# A nanobody against adenine phosphoribosyltransferase

Target, adenine phosphoribosyltransferase from Mycolicibacterium vanbaalenii: MTDIADVIRSLMREVPDFPEPGVHFKDLTPVLADARGLAEVSKAIADAARGADLVAGVDARGFLLGGAVAVTLGIGVLAVRKGGKLPPPVIGATYTLEYGTATLEVPAEGIELAGRSVVVIDDVLATGGTLAATHQLLTRAGANVTGAVVMMELAALGGRAALEPLEVTSLYTA

Starting nanobody (VHH): EVQLVESGGGLVQPGGSLRLSCAASGFTLGSAATGWFRQAPGQEREFVAAIRSISGRTDYSDSAEGRFTISRDNAKNTVYLQMNSLKPEDTGVYFCARIYVDKDNGAYEVWGQGTQVTVSS

Predicted complex (target, then binder):
Amino acid sequence: MTDIADVIRSLMREVPDFPEPGVHFKDLTPVLADARGLAEVSKAIADAARGADLVAGVDARGFLLGGAVAVTLGIGVLAVRKGGKLPPPVIGATYTLEYGTATLEVPAEGIELAGRSVVVIDDVLATGGTLAATHQLLTRAGANVTGAVVMMELAALGGRAALEPLEVTSLYTA
Amino acid sequence: EVQLVESGGGLVQPGGSLRLSCAASGFTLGSAATGWFRQAPGQEREFVAAIRSISGRTDYSDSAEGRFTISRDNAKNTVYLQMNSLKPEDTGVYFCARIYVDKDNGAYEVWGQGTQVTVSS
């Protein structure tokens, strides 16, 4: 049995000297573009997301994973959007990153979130700011956020600790 | 051009101490997190410790907690790992890395070439 972390590691790409000399960009594109890679990652996330009745996929790369996982689970997916992308009314949360401020939004009407069991899905856990803001806004909308699942965790950035008590599952820790 | 250079590795007896240094050039330490990772022969690279650029918050692996201390000296643009009570299990090549993300969750790394630590009874 191949460990899902091994699948991700073998398929991901490290792009040297991008955006400048000496920098390595971690590129998850090949994992999602490989049919078996996408299937295995989607299954692993779906297994970790047990009991959820809605997926929340975080803008932008969480949309791809969220859609695939939602279909695997037989449930719907909600896109959690960057600020200014949705028609009002919206429920929003603003948070501070080391590199600035960001805003996330979901619709305030047209979708029943109250009482839903929601799992949050994104591709990378770094500092935890994005997932924390998503957790906050879904909770304000009345959802029961059961946990978060990510493909890759950057352990050095401490996001897991910053998200407690929210349960976080990572397929691959870098 | 950005660059990280590790030093301070060596051979030490169990229970001994070493202090690793990670000197940065071409950028400041205040833009991301700097961490230490290690790799034993035939094993995957594993997280040891990290210090966040702005807050100064530190994080440690379970195996490092209580024995290792990460710190930084902004004036020297250098991050340190003080390793005490060393065990044979700590043997490996120690890499420092600067890790950061942009606002769109793009993940970027800068790695040093590594310094060997050997703990031999």

The site took in the target's loop and strand from Phe18 to Lys26, a nonpolar stretch from Leu154 to Leu157, the Glu98–Tyr99 loop, and charged residues including Arg61, Lys82 and Asp122. All structures and changes in binding were computed, not measured. Numbering ran sequentially along each chain, without an antibody scheme. Each mutant was compared with its parent sequence, the best design up to that point.

## CDR2, CDR3 and the edge of the target's strand

I54Y/D104Q altered CDR2 and CDR3 of the starting nanobody, which had no reliable placement on the target and thus no assignable contacts. The mutant probably ranked worse. It could not be placed either, leaving no structural explanation.

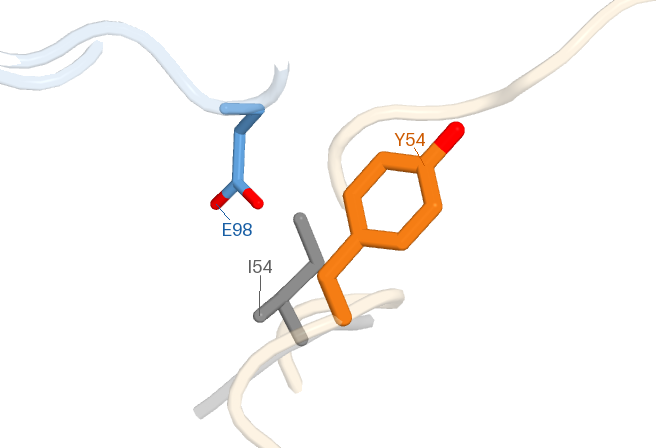
I54Y is shown near target Glu98, with the old side chain gray, the new one orange and the target residue blue. Only one of the repeated predictions is pictured each time, with dashes for its possible hydrogen bonds; the discussion ignores those that don't recur across predictions.

A107V enlarged a CDR3 alanine whose contacts were likewise undefined. It ranked better and became the parent sequence. The nanobody now had a defined pose, with Val107 forming a backbone-to-backbone hydrogen bond to target Lys26 and resting against target Leu154. Valine favors extended backbones and offers more nonpolar surface than alanine, so it may have supported both interactions.

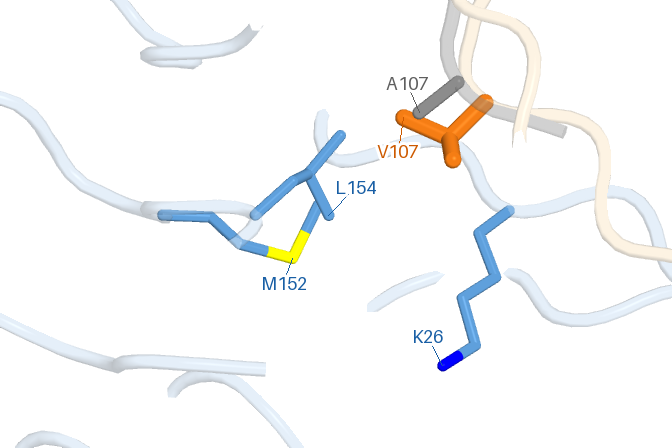
A107V is shown with target Lys26, Met152 and Leu154.

R52Q/I99V replaced CDR2 Arg52, which lay against target Thr127, and CDR3 Ile99, which grazed target Leu154, Ala156 and Leu157. The pair scored below the parent sequence. Gln52 hydrogen-bonded to the Thr127 backbone and Val99 met both leucines, but binder Ala50 left target Ala156, and binder Asp104 lost its backbone hydrogen bond to target Arg61. Those losses may have outweighed the local gains.

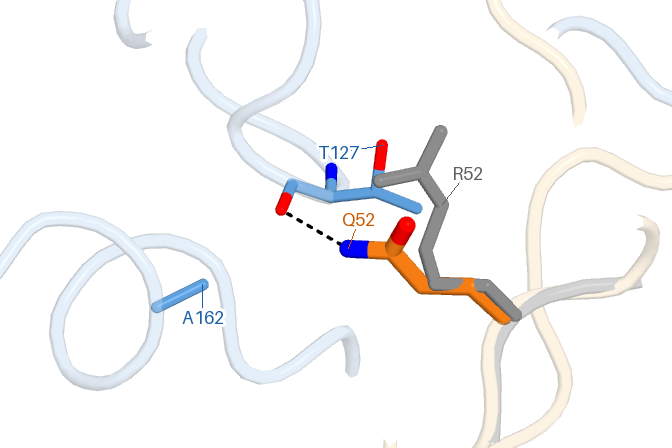
R52Q is shown with target Thr127 and Ala162, the old binder overlaid on the new pose.

G30M/G106V gave side chains to CDR1 Gly30, which skimmed target Glu98 and Tyr99, and CDR3 Gly106, which skimmed target Phe25 and Lys26. Weaker binding was predicted, with some doubt. Val106 leaned on Phe25, while Met30 found no lasting partner. Despite gains elsewhere, CDR2 lost contacts with target Thr127 and Glu98, a possible cost that could not be assigned to either replacement.

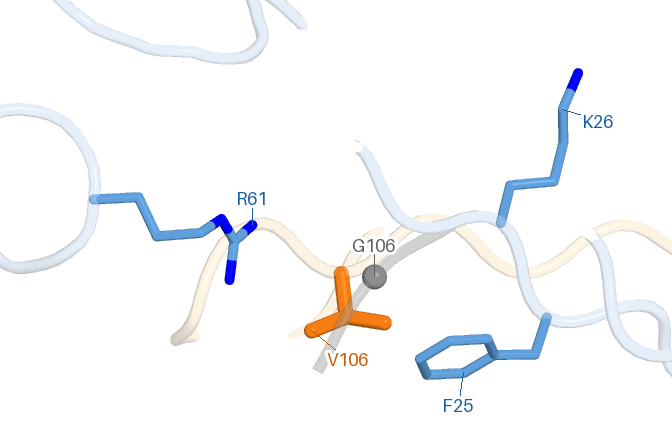
G106V is shown with target Phe25, Lys26 and Arg61.

V107E/V110I changed two CDR3 valines: Val107, which engaged target Lys26 and Leu154, and Val110, which sat against target Val23. This mutant ranked far worse, and no dependable pose remained. A carboxylate beside nonpolar Leu154 was a plausible cause, although the bulkier Ile110 may have contributed.

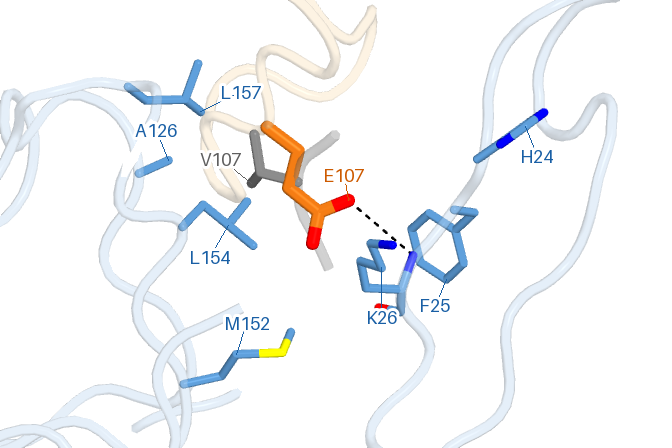
V107E is shown with target residues including Lys26, Met152 and Leu154, the old binder overlaid on the new pose.

## Around target Phe25 and Tyr99

Y108G removed the CDR3 ring that covered target Pro19, Val23 and Phe25. The replacement was predicted to destabilize the complex severely. The nanobody lost its defined placement, presumably because glycine left that patch uncovered and made the loop more flexible.

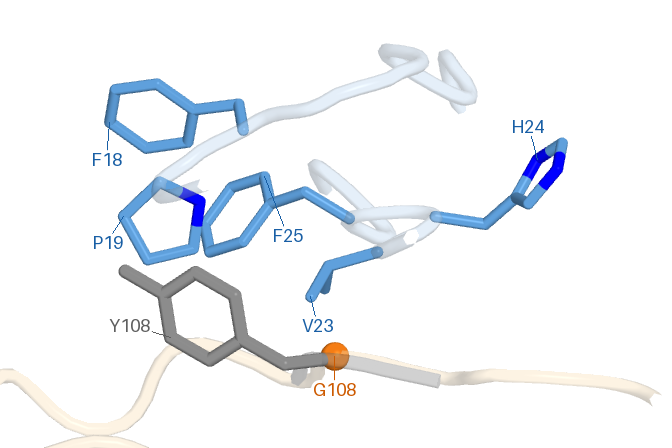
Y108G is shown with target Phe18, Pro19, Val23, His24 and Phe25.

G30K put lysine at the CDR1 glycine that lightly touched target Glu98 and Tyr99. It scored about level with the parent sequence and was not kept. Lys30 lay against Tyr99 without forming a salt bridge to Glu98. Binder Leu29 reached target Pro19 and Glu20, and binder Glu44 paired with target Arg9, while binder Val2 left target Val23. The added contacts brought no evident benefit.

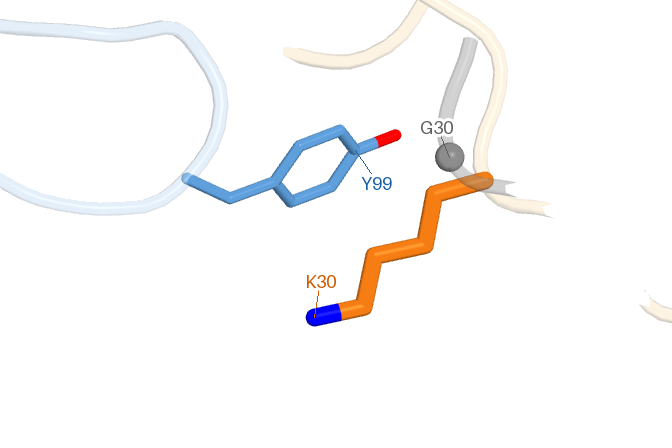
G30K is shown with target Tyr99.

Y108L substituted leucine for the binder tyrosine lying across target Pro19, Val23 and Phe25. The mutant scored far below the parent sequence and could not be reliably positioned. Together with the glycine result, this suggested that hydrophobicity alone was insufficient, and that the patch needed the reach or flat aromatic face of tyrosine.

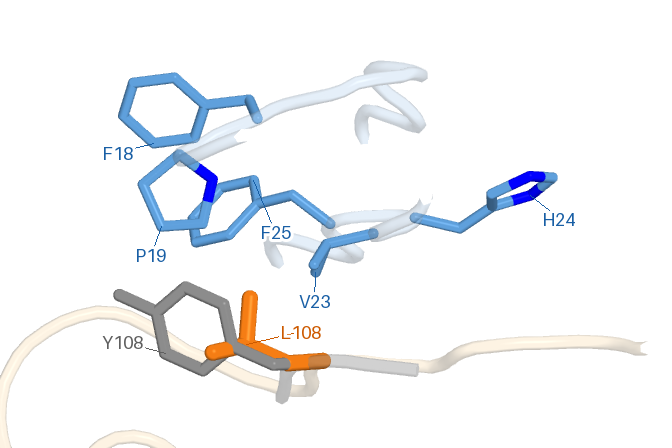
Y108L is shown with target Phe18, Pro19, Val23, His24 and Phe25.

## The middle of CDR3 and the target's charged residues

I54R/G106N replaced CDR2 Ile54, which rested on target Glu98, and CDR3 Gly106, in marginal contact with target Phe25 and Lys26. The mutant was predicted to bind much more tightly, and both replacements joined A107V in the parent sequence. Arg54 stayed against Glu98, and Asn106 settled onto Phe25. Neighboring binder Asn105 gained hydrogen bonds to target Arg61 and Asp122, and framework Glu44 formed a salt bridge with target Arg9, although binder Val2 lost contacts with target Glu20 and Pro21.

Arginine probably suited acidic Glu98 better than isoleucine had, and Asn106 may have helped orient Asn105. Neither replacement was tested alone. Simply reaching Phe25 seemed an incomplete explanation, since Val106 had done so too.

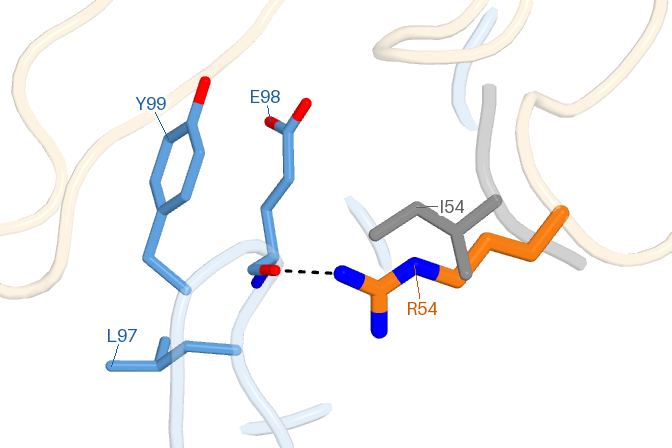
I54R is shown with target Leu97, Glu98 and Tyr99.

A32Y/R57I/V101I/K103L spanned all three CDRs. Binder Val101 had sat against target Ala126, while the others made only glancing contacts: Ala32 with target Glu98, Arg57 with target Ala161, and Lys103 with target Lys82 and Leu97. The combination ranked worse. Ile101 added target Val124 and Leu103 met target Leu97 and Gly100, but Tyr32 only brushed the target and Ile57 had no stable partner. Binder Arg52 and Asn105 lost hydrogen bonds to the backbones of target Leu157 and Val124, respectively, so the added nonpolar packing may have displaced useful polar contacts.

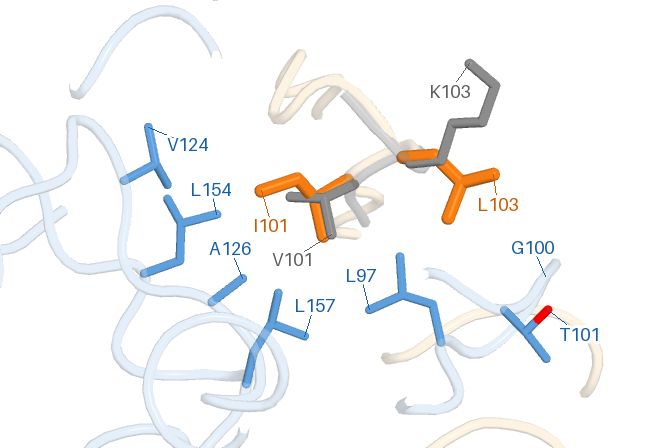
V101I/K103L is shown with target residues including Leu97, Gly100, Val124 and Ala126.

In G30S/A33V/K103R/N106G, the outgoing Gly30 had no persistent contact, Ala33 grazed target Ala156 and Leu157, Lys103 grazed target Lys82 and Leu97, and Asn106 lay on target Phe25. Predicted binding was far weaker. Arg103 formed a salt bridge with target Asp122, while Ser30 met target Tyr99 and Val33 met Leu157. However, the pose shifted, separating binder Glu44, Phe47 and Ala50 from target Arg9, Ala155 and Ala156. Arg103 may have pulled the nanobody out of position, or Gly106 may have loosened CDR3.

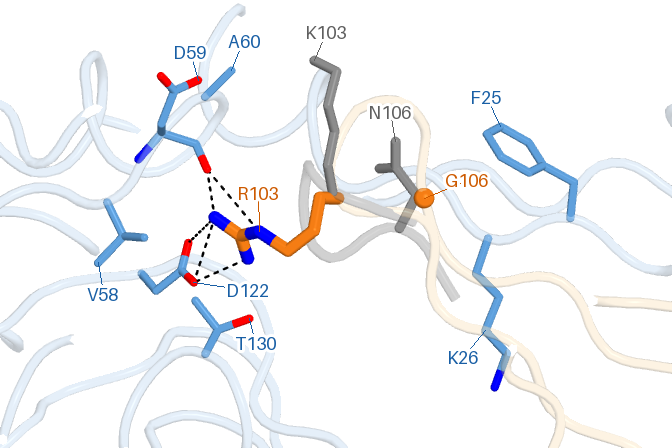
K103R/N106G is shown with target residues including Phe25, Asp59, Asp122 and Thr130, the old binder overlaid on the new pose.

## From target Glu98 to the helix at Leu157

S31T/Y100G changed CDR1 Ser31 and CDR3 Tyr100, both of which brushed target Glu98, the tyrosine also skimming target Val23. It was predicted to destabilize the complex. Thr31 remained peripheral and Gly100 made no lasting contact. Binder Arg52 lost its hold on target Leu157, and binder Asn105 lost its hydrogen bond to target Asp122, suggesting an indirect effect on loop positions.

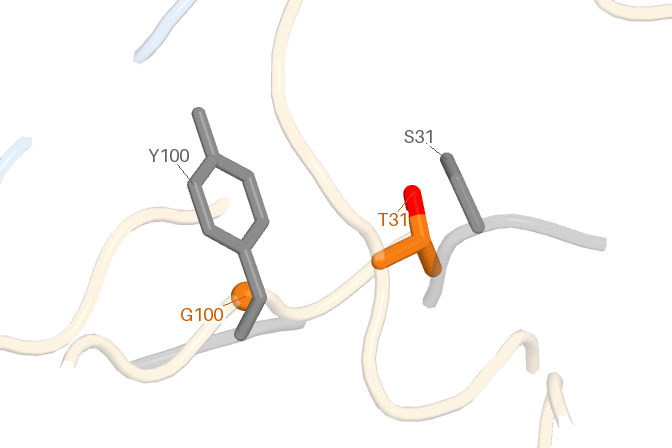
S31T/Y100G is shown with the old binder overlaid on the new pose and no target residue near enough to draw.

R52Q/Y100G removed the same lightly engaged tyrosine along with binder Arg52, which lay against target Leu157 and hydrogen-bonded to its backbone. The ranking was essentially unchanged, and the parent sequence stayed. Gln52 preserved that hydrogen bond. New bonds from the CDR1 backbone to target Glu98 and Tyr99 may have offset lost interactions with target Arg9, Arg61 and Asp122. In this setting, the Tyr100 ring appeared dispensable.

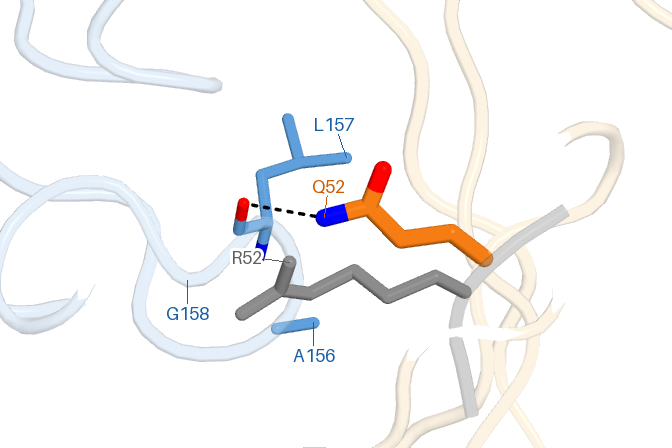
R52Q is shown with target Ala156, Leu157 and Gly158.

A33T/R52Q/I99V/Y100R altered three binder residues around target Leu157, with Ala33 and Ile99 just reaching it and Arg52 bonded to its backbone, plus Tyr100 at the fringe of target Val23 and Glu98. The mutant scored above the parent sequence, and all four replacements were carried forward. Thr33, Gln52 and Val99 all pressed against Leu157, and Gln52 hydrogen-bonded to the backbone of target Ala156. Arg100 only skimmed target Glu98 and Tyr99, while binder Tyr108 gained contact with target Phe18.

A closer fit around Leu157 was a plausible reason. Because R52Q/I99V had ranked worse in an earlier parent sequence, any benefit from that pair apparently depended on the surrounding residues.

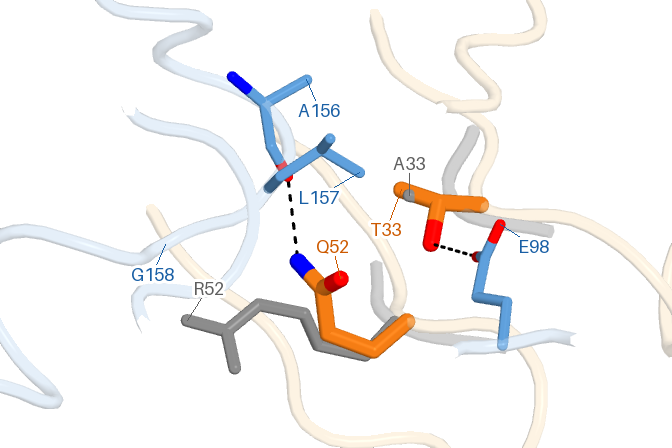
A33T/R52Q is shown with target Glu98, Ala156, Leu157 and Gly158.

T33R/Q52V/V99L/V107Q replaced those three binder residues on target Leu157, together with Val107 on target Lys26 and Leu154. It ranked far worse and yielded no trustworthy pose. Arg33 and Leu99 may have crowded Leu157, Val52 could offer no side-chain hydrogen bond, and Gln107 put a polar group at a nonpolar contact. These effects could not be separated, although the result echoed the mutant containing Glu107.

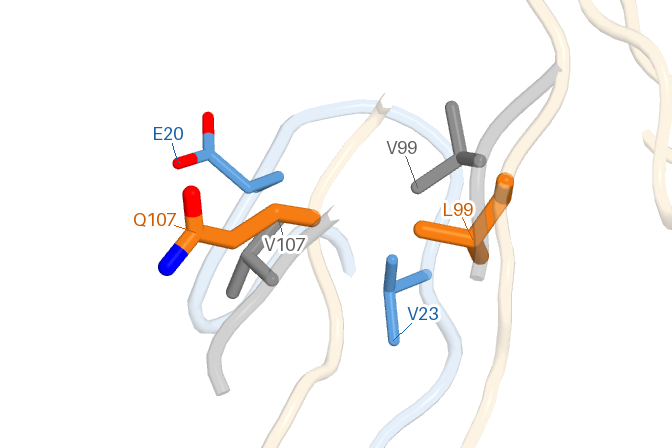
V99L/V107Q is shown with target Glu20 and Val23, the old binder overlaid on the new pose.

## The whole interface

The best design carried A33T/R52Q/I54R/I99V/Y100R/G106N/A107V. It ranked far better than the starting nanobody, and its interface was predicted with confidence.

Final sequence: EVQLVESGGGLVQPGGSLRLSCAASGFTLGSATTGWFRQAPGQEREFVAAIQSRSGRTDYSDSAEGRFTISRDNAKNTVYLQMNSLKPEDTGVYFCARVRVDKDNNVYEVWGQGTQVTVSS

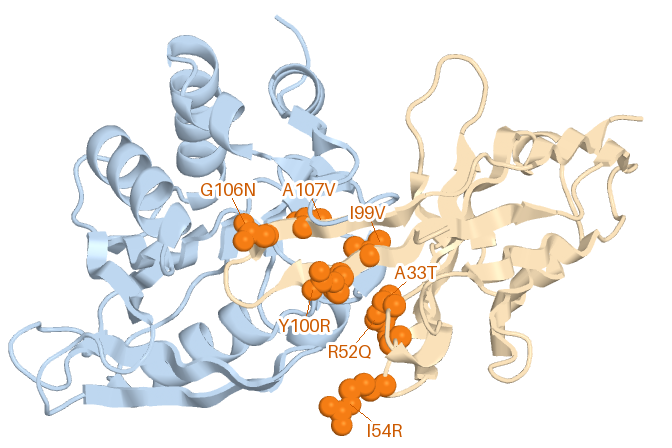
The final complex is shown with the target pale blue, the binder pale orange and side chains differing from the start as orange spheres.

The predictions favored a CDR3 running along the target's strand, with the backbones of binder Val107 and Glu109 bonded to target Lys26 and His24, and a salt bridge from Glu109 to Lys26. Single replacements gave the clearest evidence: nonpolar, branched valine was preferred to alanine at binder position 107 beside target Leu154, and tyrosine to leucine or glycine at 108 over target Pro19, Val23 and Phe25.

Combined replacements supported binder Arg54 and Asn106, along with compact Thr33 and Val99 and hydrogen-bonding Gln52 around target Ala156 and Leu157. Unchanged binder residues completed the modelled interface. Phe37, Phe47 and Ala50 covered target Ala156, Asp104 and Glu44 paired with target Lys82 and Arg9, and Asn105 hydrogen-bonded to target Arg61, Asp122 and Asp123.

The predictions disfavored losing the binder's ring at 108, combinations with a charged or polar residue at 107, and new local contacts gained at the expense of the nanobody's hold on the target helix from Ala155 to Leu157.